A tyrosine on one of the target's helices was the landmark of this site, lying beside a stretch of strands and a loop with two consecutive prolines. The target was the protein with UniProt accession B1L550, and the binder was an 80-residue miniprotein. All structures and effects described here came from computational prediction, and none was measured.

Target sequence: MRLPEELLERARDIHSEAPSHRIKLDRVGSFGLKVPVEFKGFLLLAEADVWVSLPEGRRGVDLSRQVEAIYELSNPPKDPFSLCREAAISLLEKLNYADSSGVSIRFDAPLQDGESLKYYGVEISSIASDEIINKIRVEILGMTACPCTAELIRAYKSSEIAATHTQRSLGILEVSTKAEHPDPDKLASIIERAMSSPLRTYTKRPDEGGLVIRSLSNARLAEDVVREMIHLFLEEFGHLPEDTHILAAVRSMESVHMHDIYAERSFSLDEIRKEISSH

Starting binder: MKVEIRFEGDDPWAFRWALEFMREMAKYYGATVEYRIEGDRLTIKITGLPERIRRWLARLAEFLAERFGIEVEYTIELKE

Co-folded model of the target and the binder:
Amino acid sequence: MRLPEELLERARDIHSEAPSHRIKLDRVGSFGLKVPVEFKGFLLLAEADVWVSLPEGRRGVDLSRQVEAIYELSNPPKDPFSLCREAAISLLEKLNYADSSGVSIRFDAPLQDGESLKYYGVEISSIASDEIINKIRVEILGMTACPCTAELIRAYKSSEIAATHTQRSLGILEVSTKAEHPDPDKLASIIERAMSSPLRTYTKRPDEGGLVIRSLSNARLAEDVVREMIHLFLEEFGHLPEDTHILAAVRSMESVHMHDIYAERSFSLDEIRKEISSH
Amino acid sequence: MKVEIRFEGDDPWAFRWALEFMREMAKYYGATVEYRIEGDRLTIKITGLPERIRRWLARLAEFLAERFGIEVEYTIELKE
């Protein structure tokens, strides 16, 4: 049922009233929107969240204006980083009662994998206030091989048998910065290079054997995968502002355990440089 | 509002993408989607969309047709 439009003239503007309890809110928005984006020549259907802060003296947010703001900018489809940043700025301009705004955009990014594609998770966001903070989180699966078991088997079987358990591990890099978002493909590459071997969408048995041998040759503790991610990140992105914040993590789904192994380090560029230079 | 969008061409990927996107848009607005595929023609009928997005929807439909090299036409019927 659709109500007559003329009722709008007689109804109160509930959103502009003061609330019964004058409490500010940090995030009021619309979550789970579908928006088109164009990423590296691919047309993708991304999921977006949009929000603004709400001051204590305002009862509600005009949620349809929030949705319209991002939809207006999403057409024609464009680069998700530009969309994210521009929408956050537009929200703050259009909803002038807000102190801050935010936009998050999530998509599965394609990567070339031989003659096929594989995908990794990307979530970007931009938080606008008197400045803009850009955040990106990249998640990609790789293969890890346990060096402890490999060493025990080598010592026991003398070197005729190279063996250890291998498993899928989820690598995570998250970057928060005042600069532009880092390239997600470069972040994904850092994660994969830190692992024992990349995972493939499709392998034939000779290629599968090679993948396993590569993993055994490059066995790493989850802790050392995280350390390698940090090392590689600093080589590639050490030029970012000093207050850039990074989280590097690995969740390993260990094949010989009933539970996962997790390792994580968060740091600012300033902090990690001081740490490294003190050794 | 009621919108009928007709795509014509030989691109089943474009048809699936367009249909999936229209379903998600309809879900957000509480609208309903009906569709029919007959050979090289996809017809999408959406009922219950707000009038304010009609230009946005038309622009997206035209973009998809151009991007995938297919034909598009649409009709919009405003409910009384």
């Amino acid at each position: 049922m659709r109500l007559p439009e003329e009722l709008l003239e007689r109804a109160r503007d509930i959103h502009s009233e003061a609330p019964s309890h004058r409490i500010k809110l940090d995030r009021v928005g619309s979550f789970g929107l579908k928006v088109p984006v164009e990423f590296k020549g691919f047309l993708l259907l991304a999921e977006a969240d949009v929000w603004v802060s709400l001051p204590e003296g305002r009862r509600g947010v005009d949620l349809s204006r929030q949705v319209e703001a991002i939809y207006e900018l999403s057409n024609p489809p464009k680069d998700p980083f530009s969309l994210c940043r521009e929408a956050a700025i537009s929200l703050l301009e259009k909803l002038n009662y807000a102190d801050s705004s935010g936009v998050s955009i999530r998509f599965d990014a394609p990567l070339q994998d031989g003659e096929s594609l594989k995908y990794y998770g990307v979530e970007i966001s931009s938080i606008a206030s008197d400045e803009i903070i850009n955040k990106i989180r990249v998640e990609i699966l790789g293969m890890t091989a346990c060096p402890c078991t490999a060493e025990l088997i080598r010592a026991y079987k003398s070197s005729e048998i190279a063996a250890t358990h291998t498993q899928r591990s989820l690598g995570i890099l998250e970057v928060s910065t005042k600069a532009e978002h880092p390239d997600p493909d470069k972040l994904a590459s850092i994660i994969e290079r830190a692992m024992s071997s990349p995972l493939r969408t499709y392998t034939k048995r000779p290629d599968e054997g090679g993948l396993v041998i590569r993993s055994l040759s490059n066995a790493r503790l989850a802790e050392d995968v995280v350390r390698e991610m940090i090392h590689l990140f600093l080589e590639e992105f050490g030029h970012l502002p000093e207050d850039t914040h990074i989280l590097a993590a690995v969740r390993s789904m260990e094949s010989v355990h009933m539970h996962d192994i997790y390792a994580e380090r968060s740091f600012s560029l300033d902090e990690i440089r001081k740490e490294i230079s003190s050794h | 509002m009621k919108v009928e969008i007709r795509f014509e061409g030989d691109d089943p990927w474009a048809f699936r993408w367009a249909l999936e996107f229209m379903r998600e848009m309809a879900k957000y607005y509480g609208a309903t989607v009906e569709y029919r595929i007959e050979g090289d023609r996809l017809t999408i009928k959406i009922t219950g969309l707000p009038e304010r997005i009609r230009r946005w929807l038309a622009r997206l439909a035209e973009f998809l047709a151009e991007r995938f090299g297919i034909e598009v036409e649409y009709t919009i019927e405003l409910k009384e």

Each mutant was built on the best design so far, called the reference, and compared with it. All substitutions were in the binder.

## Mutant 1: positions 21, 59 and 67

This mutant changed phenylalanine 21 to tryptophan in the first helix, along with arginine 59 to leucine and arginine 67 to histidine in the second. The starting binder could not be placed reliably on the target, so the old residues had no assignable partners.

Predicted binding was weaker, and the starting design remained the reference. The mutant's placement was also uncertain, leaving no structural explanation and no way to blame a particular substitution.

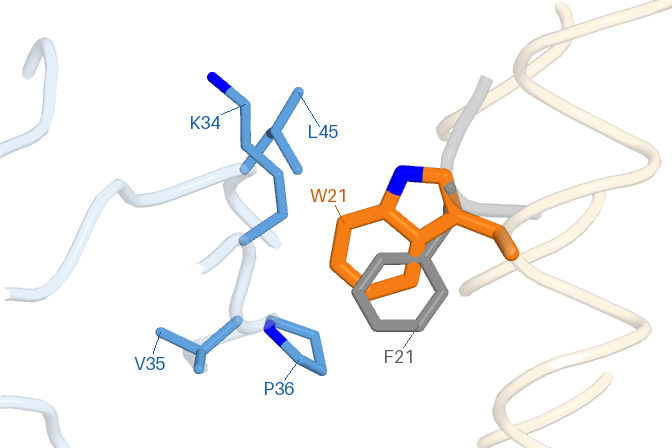
Phenylalanine 21 to tryptophan, with the old side chain in gray, the new one in orange, and target Lys34, Val35, Pro36 and Leu45 in blue. The close-ups each come from a single predicted structure, whose polar contacts are dashed; a bond that most other predictions lack is treated as absent in the text.

## Mutant 2: positions 1 and 37

Methionine 1 to serine, at the amino terminus, was paired with isoleucine 37 to leucine in the second strand. The original residues again had no dependable contacts to describe.

The mutant scored far above the reference and replaced it. The binder now had a defined position on the target, yet neither Ser1 nor Leu37 made a consistent contact. An indirect effect on the modelled fold was possible, but the contacts did not explain the gain, and the two substitutions were never separated.

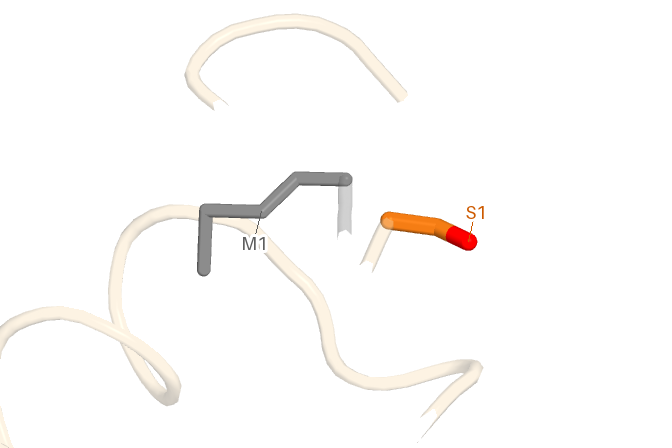
Methionine 1 to serine, with no target residue near enough to appear.

## Mutant 3: positions 60 and 63

The second helix received leucine 60 to phenylalanine and phenylalanine 63 to tyrosine. Leu60 had rested against target Pro77, and Phe63 against target Leu43, Pro76 and Pro77.

The pair was predicted to be neutral and was not kept. Phe60 extended its reach to target Pro36 and Asn75, while Tyr63 preserved the old packing and hydrogen-bonded to target Glu38. Shifts along the first helix may have offset these additions: among other changes, binder Trp17 lost its contact with target Pro36 and its hydrogen bond to the backbone of target Leu43.

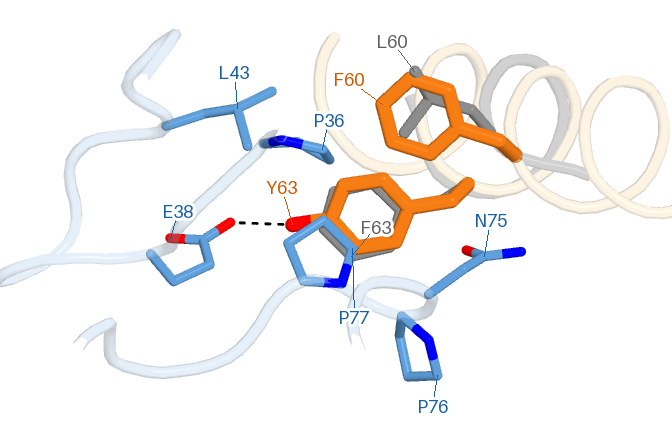
Leucine 60 to phenylalanine and phenylalanine 63 to tyrosine, with target Pro36, Glu38, Leu43, Asn75, Pro76 and Pro77.

## Mutant 4: position 60

Leucine 60 to phenylalanine was made alone, replacing a side chain that touched only target Pro77.

The modelled interaction stayed about as strong, and the reference stood. The larger ring again spanned target Pro36, Asn75 and Pro77, but binder Trp17 left Pro36 and the backbone of binder Trp56 lost a hydrogen bond to Asn75. The ring seemed to exchange contacts with its neighbors for little net gain.

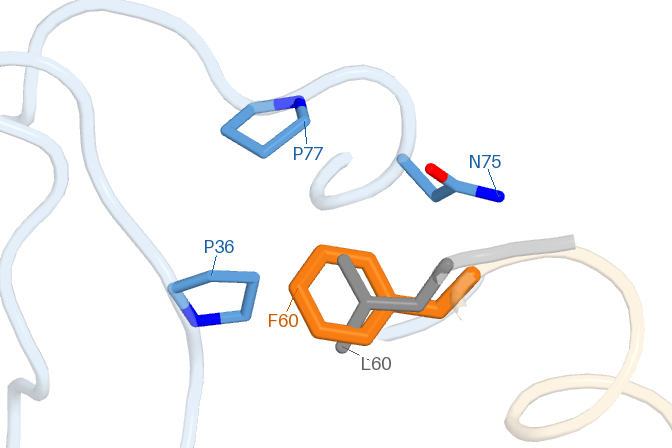
Leucine 60 to phenylalanine beside target Pro36, Asn75 and Pro77.

## Mutant 5: position 63

Phenylalanine 63 to tyrosine, also made alone, added a hydroxyl to the ring that lay against target Leu43, Pro76 and Pro77.

Predicted binding was slightly stronger, and this mutant became the reference. Tyr63 stayed on both prolines, gave up Leu43 and formed a hydrogen bond with target Glu38. Tyrosine probably suited this spot because it offered a flat face to the prolines and a donor to the nearby carboxylate. The advantage was small, and it had not shown in mutant 3 despite the same bond.

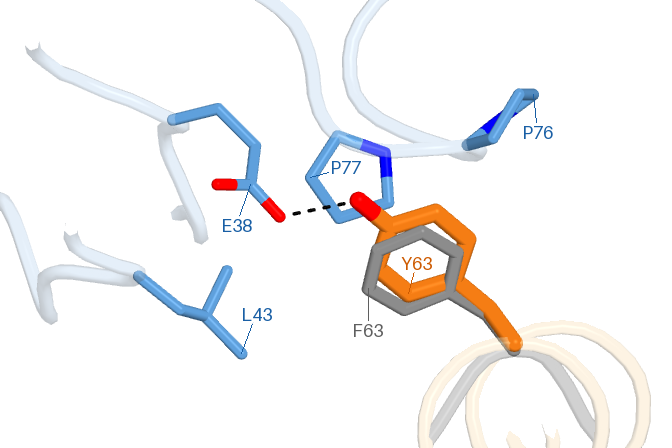
Phenylalanine 63 to tyrosine among target Glu38, Leu43, Pro76 and Pro77.

## Mutant 6: position 56

Tryptophan 56 to phenylalanine shrank an aromatic residue of the second helix. Trp56 had contacted target Pro36, Asn75 and the landmark Tyr71, and had donated a hydrogen bond to the Tyr71 backbone.

This mutant scored about level with the reference and was set aside. Phe56 could not donate that bond, but it kept the same packing partners and added target Ser74. Aromatic packing therefore appeared to matter more than the indole's hydrogen bond, although a salt bridge regained between binder Glu24 and target Lys34 may have compensated.

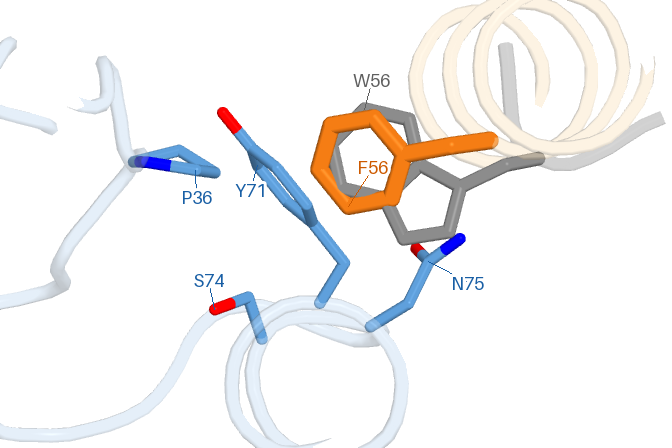
Tryptophan 56 to phenylalanine with target Pro36, Tyr71, Ser74 and Asn75.

## Mutant 7: positions 24 and 60

Glutamate 24 to tyrosine, in the first helix, was combined with leucine 60 to phenylalanine. In the reference, Glu24 leaned on target Lys34 and Leu60 on target Pro77.

Predicted binding hardly moved, so neither substitution was adopted. Tyr24 lay against target Leu33 and Lys34 and hydrogen-bonded to the Lys34 backbone and to target Tyr71, while Phe60 made its earlier contacts. Binder Phe21, however, lost target Lys34 and Val35, suggesting that the tyrosine competed for surface already in use.

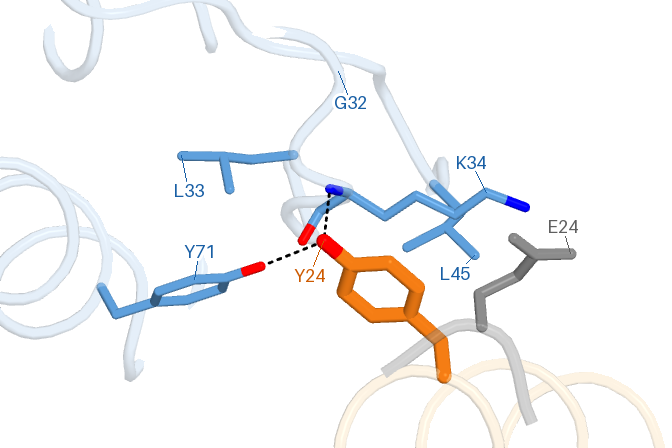
Glutamate 24 to tyrosine with target Gly32, Leu33, Lys34, Leu45 and Tyr71.

## Mutant 8: position 40

Aspartate 40 to asparagine removed a negative charge from a binder loop, at a position with no lasting target contact.

The substitution was predicted to be neutral and was left out. Asn40 also stayed clear of the target, which probably explained the indifference. New contacts elsewhere, including hydrogen bonds from the binder backbone to target Arg2, brought no evident benefit.

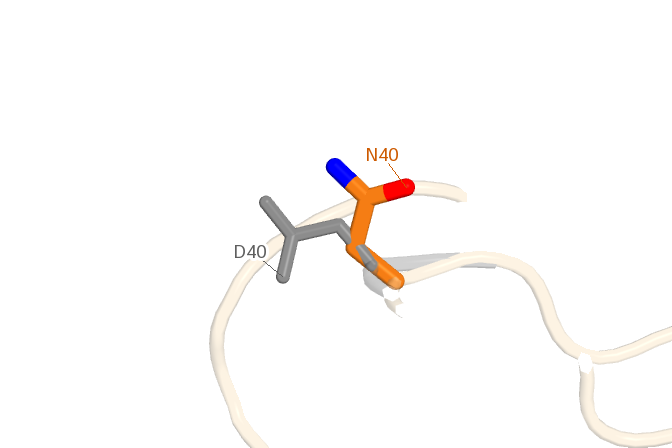
Aspartate 40 to asparagine, too far from the target for any of its residues to be drawn.

## Mutant 9: positions 32 and 60

Threonine 32 to glutamate, in the second strand, accompanied leucine 60 to phenylalanine. Binder Thr32 had no regular partner on the target, whereas Leu60 met target Pro77.

The modelled interaction was essentially unchanged, and the reference was retained. Glu32 did not engage the target. Phe60 covered target Pro36, Asn75 and Pro77, with the same losses at binder Trp17 and Trp56 as in mutant 4, which again suggested an even trade.

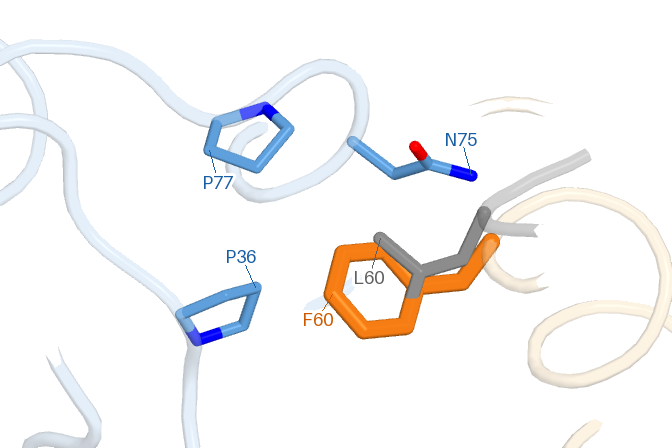
Leucine 60 to phenylalanine, shown with target Pro36, Asn75 and Pro77.

## Mutant 10: positions 27, 40 and 60

Lysine 27 to glutamine, in the first helix, joined aspartate 40 to asparagine and leucine 60 to phenylalanine. Of the old residues, only Leu60 consistently touched the target, at Pro77.

The combination scored slightly above the reference, and all three substitutions were carried forward. Gln27 and Asn40 stayed out of contact, and Phe60 met target Pro36, Asn75 and Pro77. Binder Glu24 gained a salt bridge to target Lys34 and packing against target Leu45. Removing the nearby Lys27 charge might have freed Glu24, but the same contacts had appeared in mutant 9 without benefit. No single substitution could be credited.

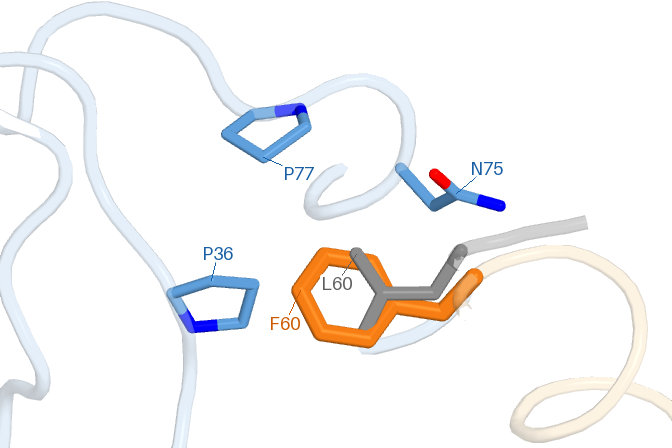
Leucine 60 to phenylalanine next to target Pro36, Asn75 and Pro77.

## Mutant 11: position 24

Glutamate 24 to tyrosine was tested alone. Glu24 now touched target Leu45 and Lys34 and paired with the lysine's charge.

Predicted binding was about the same, and glutamate stayed. Tyr24 repeated its packing on target Leu33 and Lys34 and its hydrogen bonds to the Lys34 backbone and target Tyr71. The salt bridge was gone, and binder Phe21 again lost target Lys34 and Val35, so gains and losses plausibly cancelled.

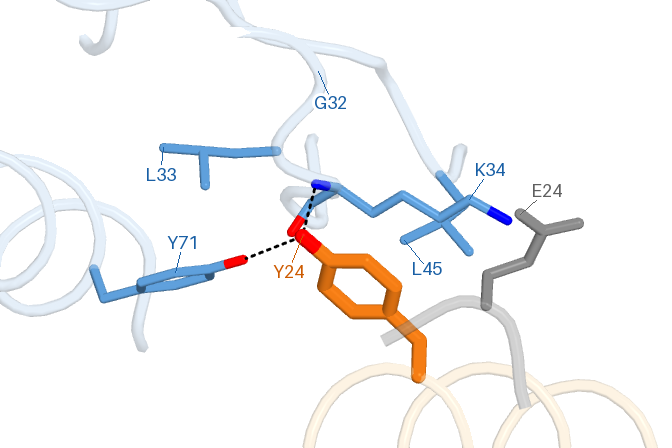
Glutamate 24 to tyrosine near target Gly32, Leu33, Lys34, Leu45 and Tyr71.

## Mutant 12: positions 24, 25 and 47

Glutamate 24 to tyrosine came with neighboring methionine 25 to leucine and, in the third strand, threonine 47 to glutamate. Glu24 had engaged target Lys34 and Leu45, Met25 had rested on target Tyr71, and Thr47 had lacked a stable partner.

Together they were predicted to be neutral, and none was retained. Tyr24 made the same exchange as before, Leu25 kept the contact with Tyr71, and Glu47 remained outside the interface. In this setting leucine seemed an adequate hydrophobic stand-in for methionine.

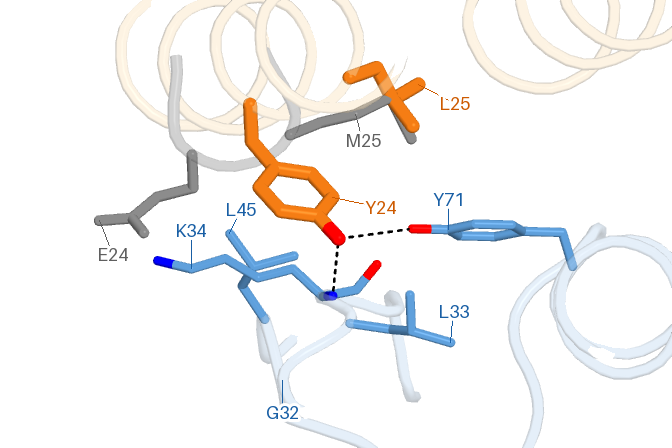
Glutamate 24 to tyrosine and methionine 25 to leucine, with target Gly32, Leu33, Lys34, Leu45 and Tyr71.

## Mutant 13: positions 25 and 78

Methionine 25 to leucine was paired with leucine 78 to aspartate, near the carboxyl terminus. Met25 had contacted target Tyr71, while Leu78 had made no persistent contact.

The modelled interaction got neither clearly stronger nor weaker, leaving the reference in place. Leu25 only grazed target Lys34 and Tyr71, and Asp78 found no partner. Binder Tyr63 also lost its hydrogen bond to target Glu38, which suggested that neither this bond nor close packing at position 25 was decisive.

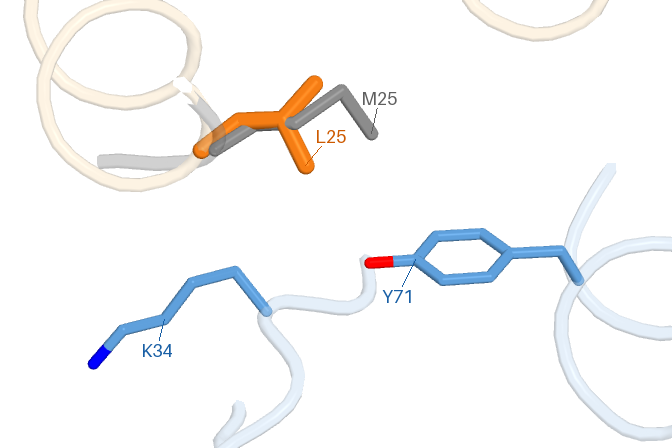
Methionine 25 to leucine with target Lys34 and Tyr71.

## Mutant 14: position 75

Threonine 75 to arginine put a long, charged side chain in the binder's fourth strand, where threonine had made no sustained target contact.

The substitution was predicted to be slightly deleterious and was dropped. Arg75 did not engage the target either, so contacts gave no explanation. Losing a beta-branched residue, a type that favors strands, was one possible cause.

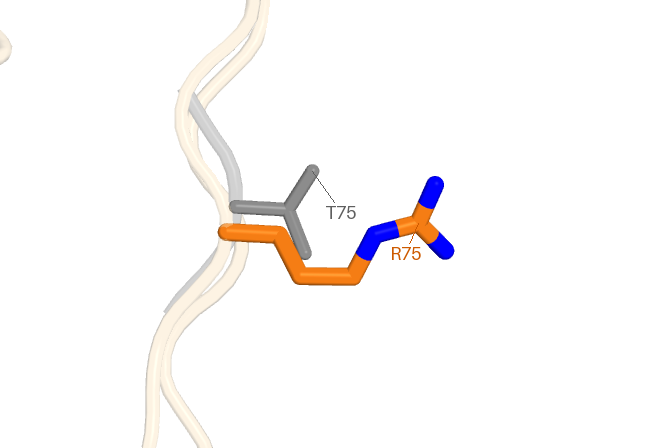
Threonine 75 to arginine, with no target residue within drawing range.

## The final design and what the target favored

Mutant 10 was the best design. It carried methionine 1 to serine, lysine 27 to glutamine, isoleucine 37 to leucine, aspartate 40 to asparagine, leucine 60 to phenylalanine and phenylalanine 63 to tyrosine. Its predicted binding was far stronger than that of the starting binder, and its interface was modelled with moderate confidence.

Final binder: SKVEIRFEGDDPWAFRWALEFMREMAQYYGATVEYRLEGNRLTIKITGLPERIRRWLARFAEYLAERFGIEVEYTIELKE

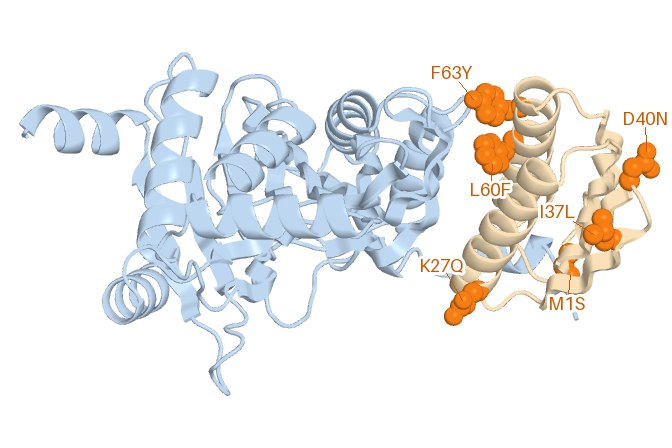
The final complex, with the target in pale blue, the binder in pale orange, and side chains that differ from the start as orange spheres.

The predictions favored two helices presenting a largely aromatic face. On the first, Trp17 lay against target Leu43 and Leu44 and bonded to the Leu43 backbone, Phe21 covered target Lys34 through Pro36 and Leu45, and Tyr28 met target Gly32 and Leu33. Binder Met25, Ile53 and Trp56 gathered around target Tyr71, while Phe60 and Tyr63 covered the target's proline loop. Complementary charges completed the interface, pairing binder Glu24, Arg52 and Arg67 with target Lys34, Glu68 and Glu38, respectively. Many of these positions were never varied alone, so their roles rested on the modelled structure.

Among tested positions, the predictions slightly favored tyrosine at 63. They accepted tryptophan or phenylalanine at 56, leucine or phenylalanine at 60, methionine or leucine at 25, and glutamate or tyrosine at 24. They strongly favored keeping the Ser1 and Leu37 pair, although it lay outside the interface. They gave little reward for larger rings that gained contacts while neighbors lost theirs, and they argued against arginine at binder position 75 and against the combination of Trp21, Leu59 and His67.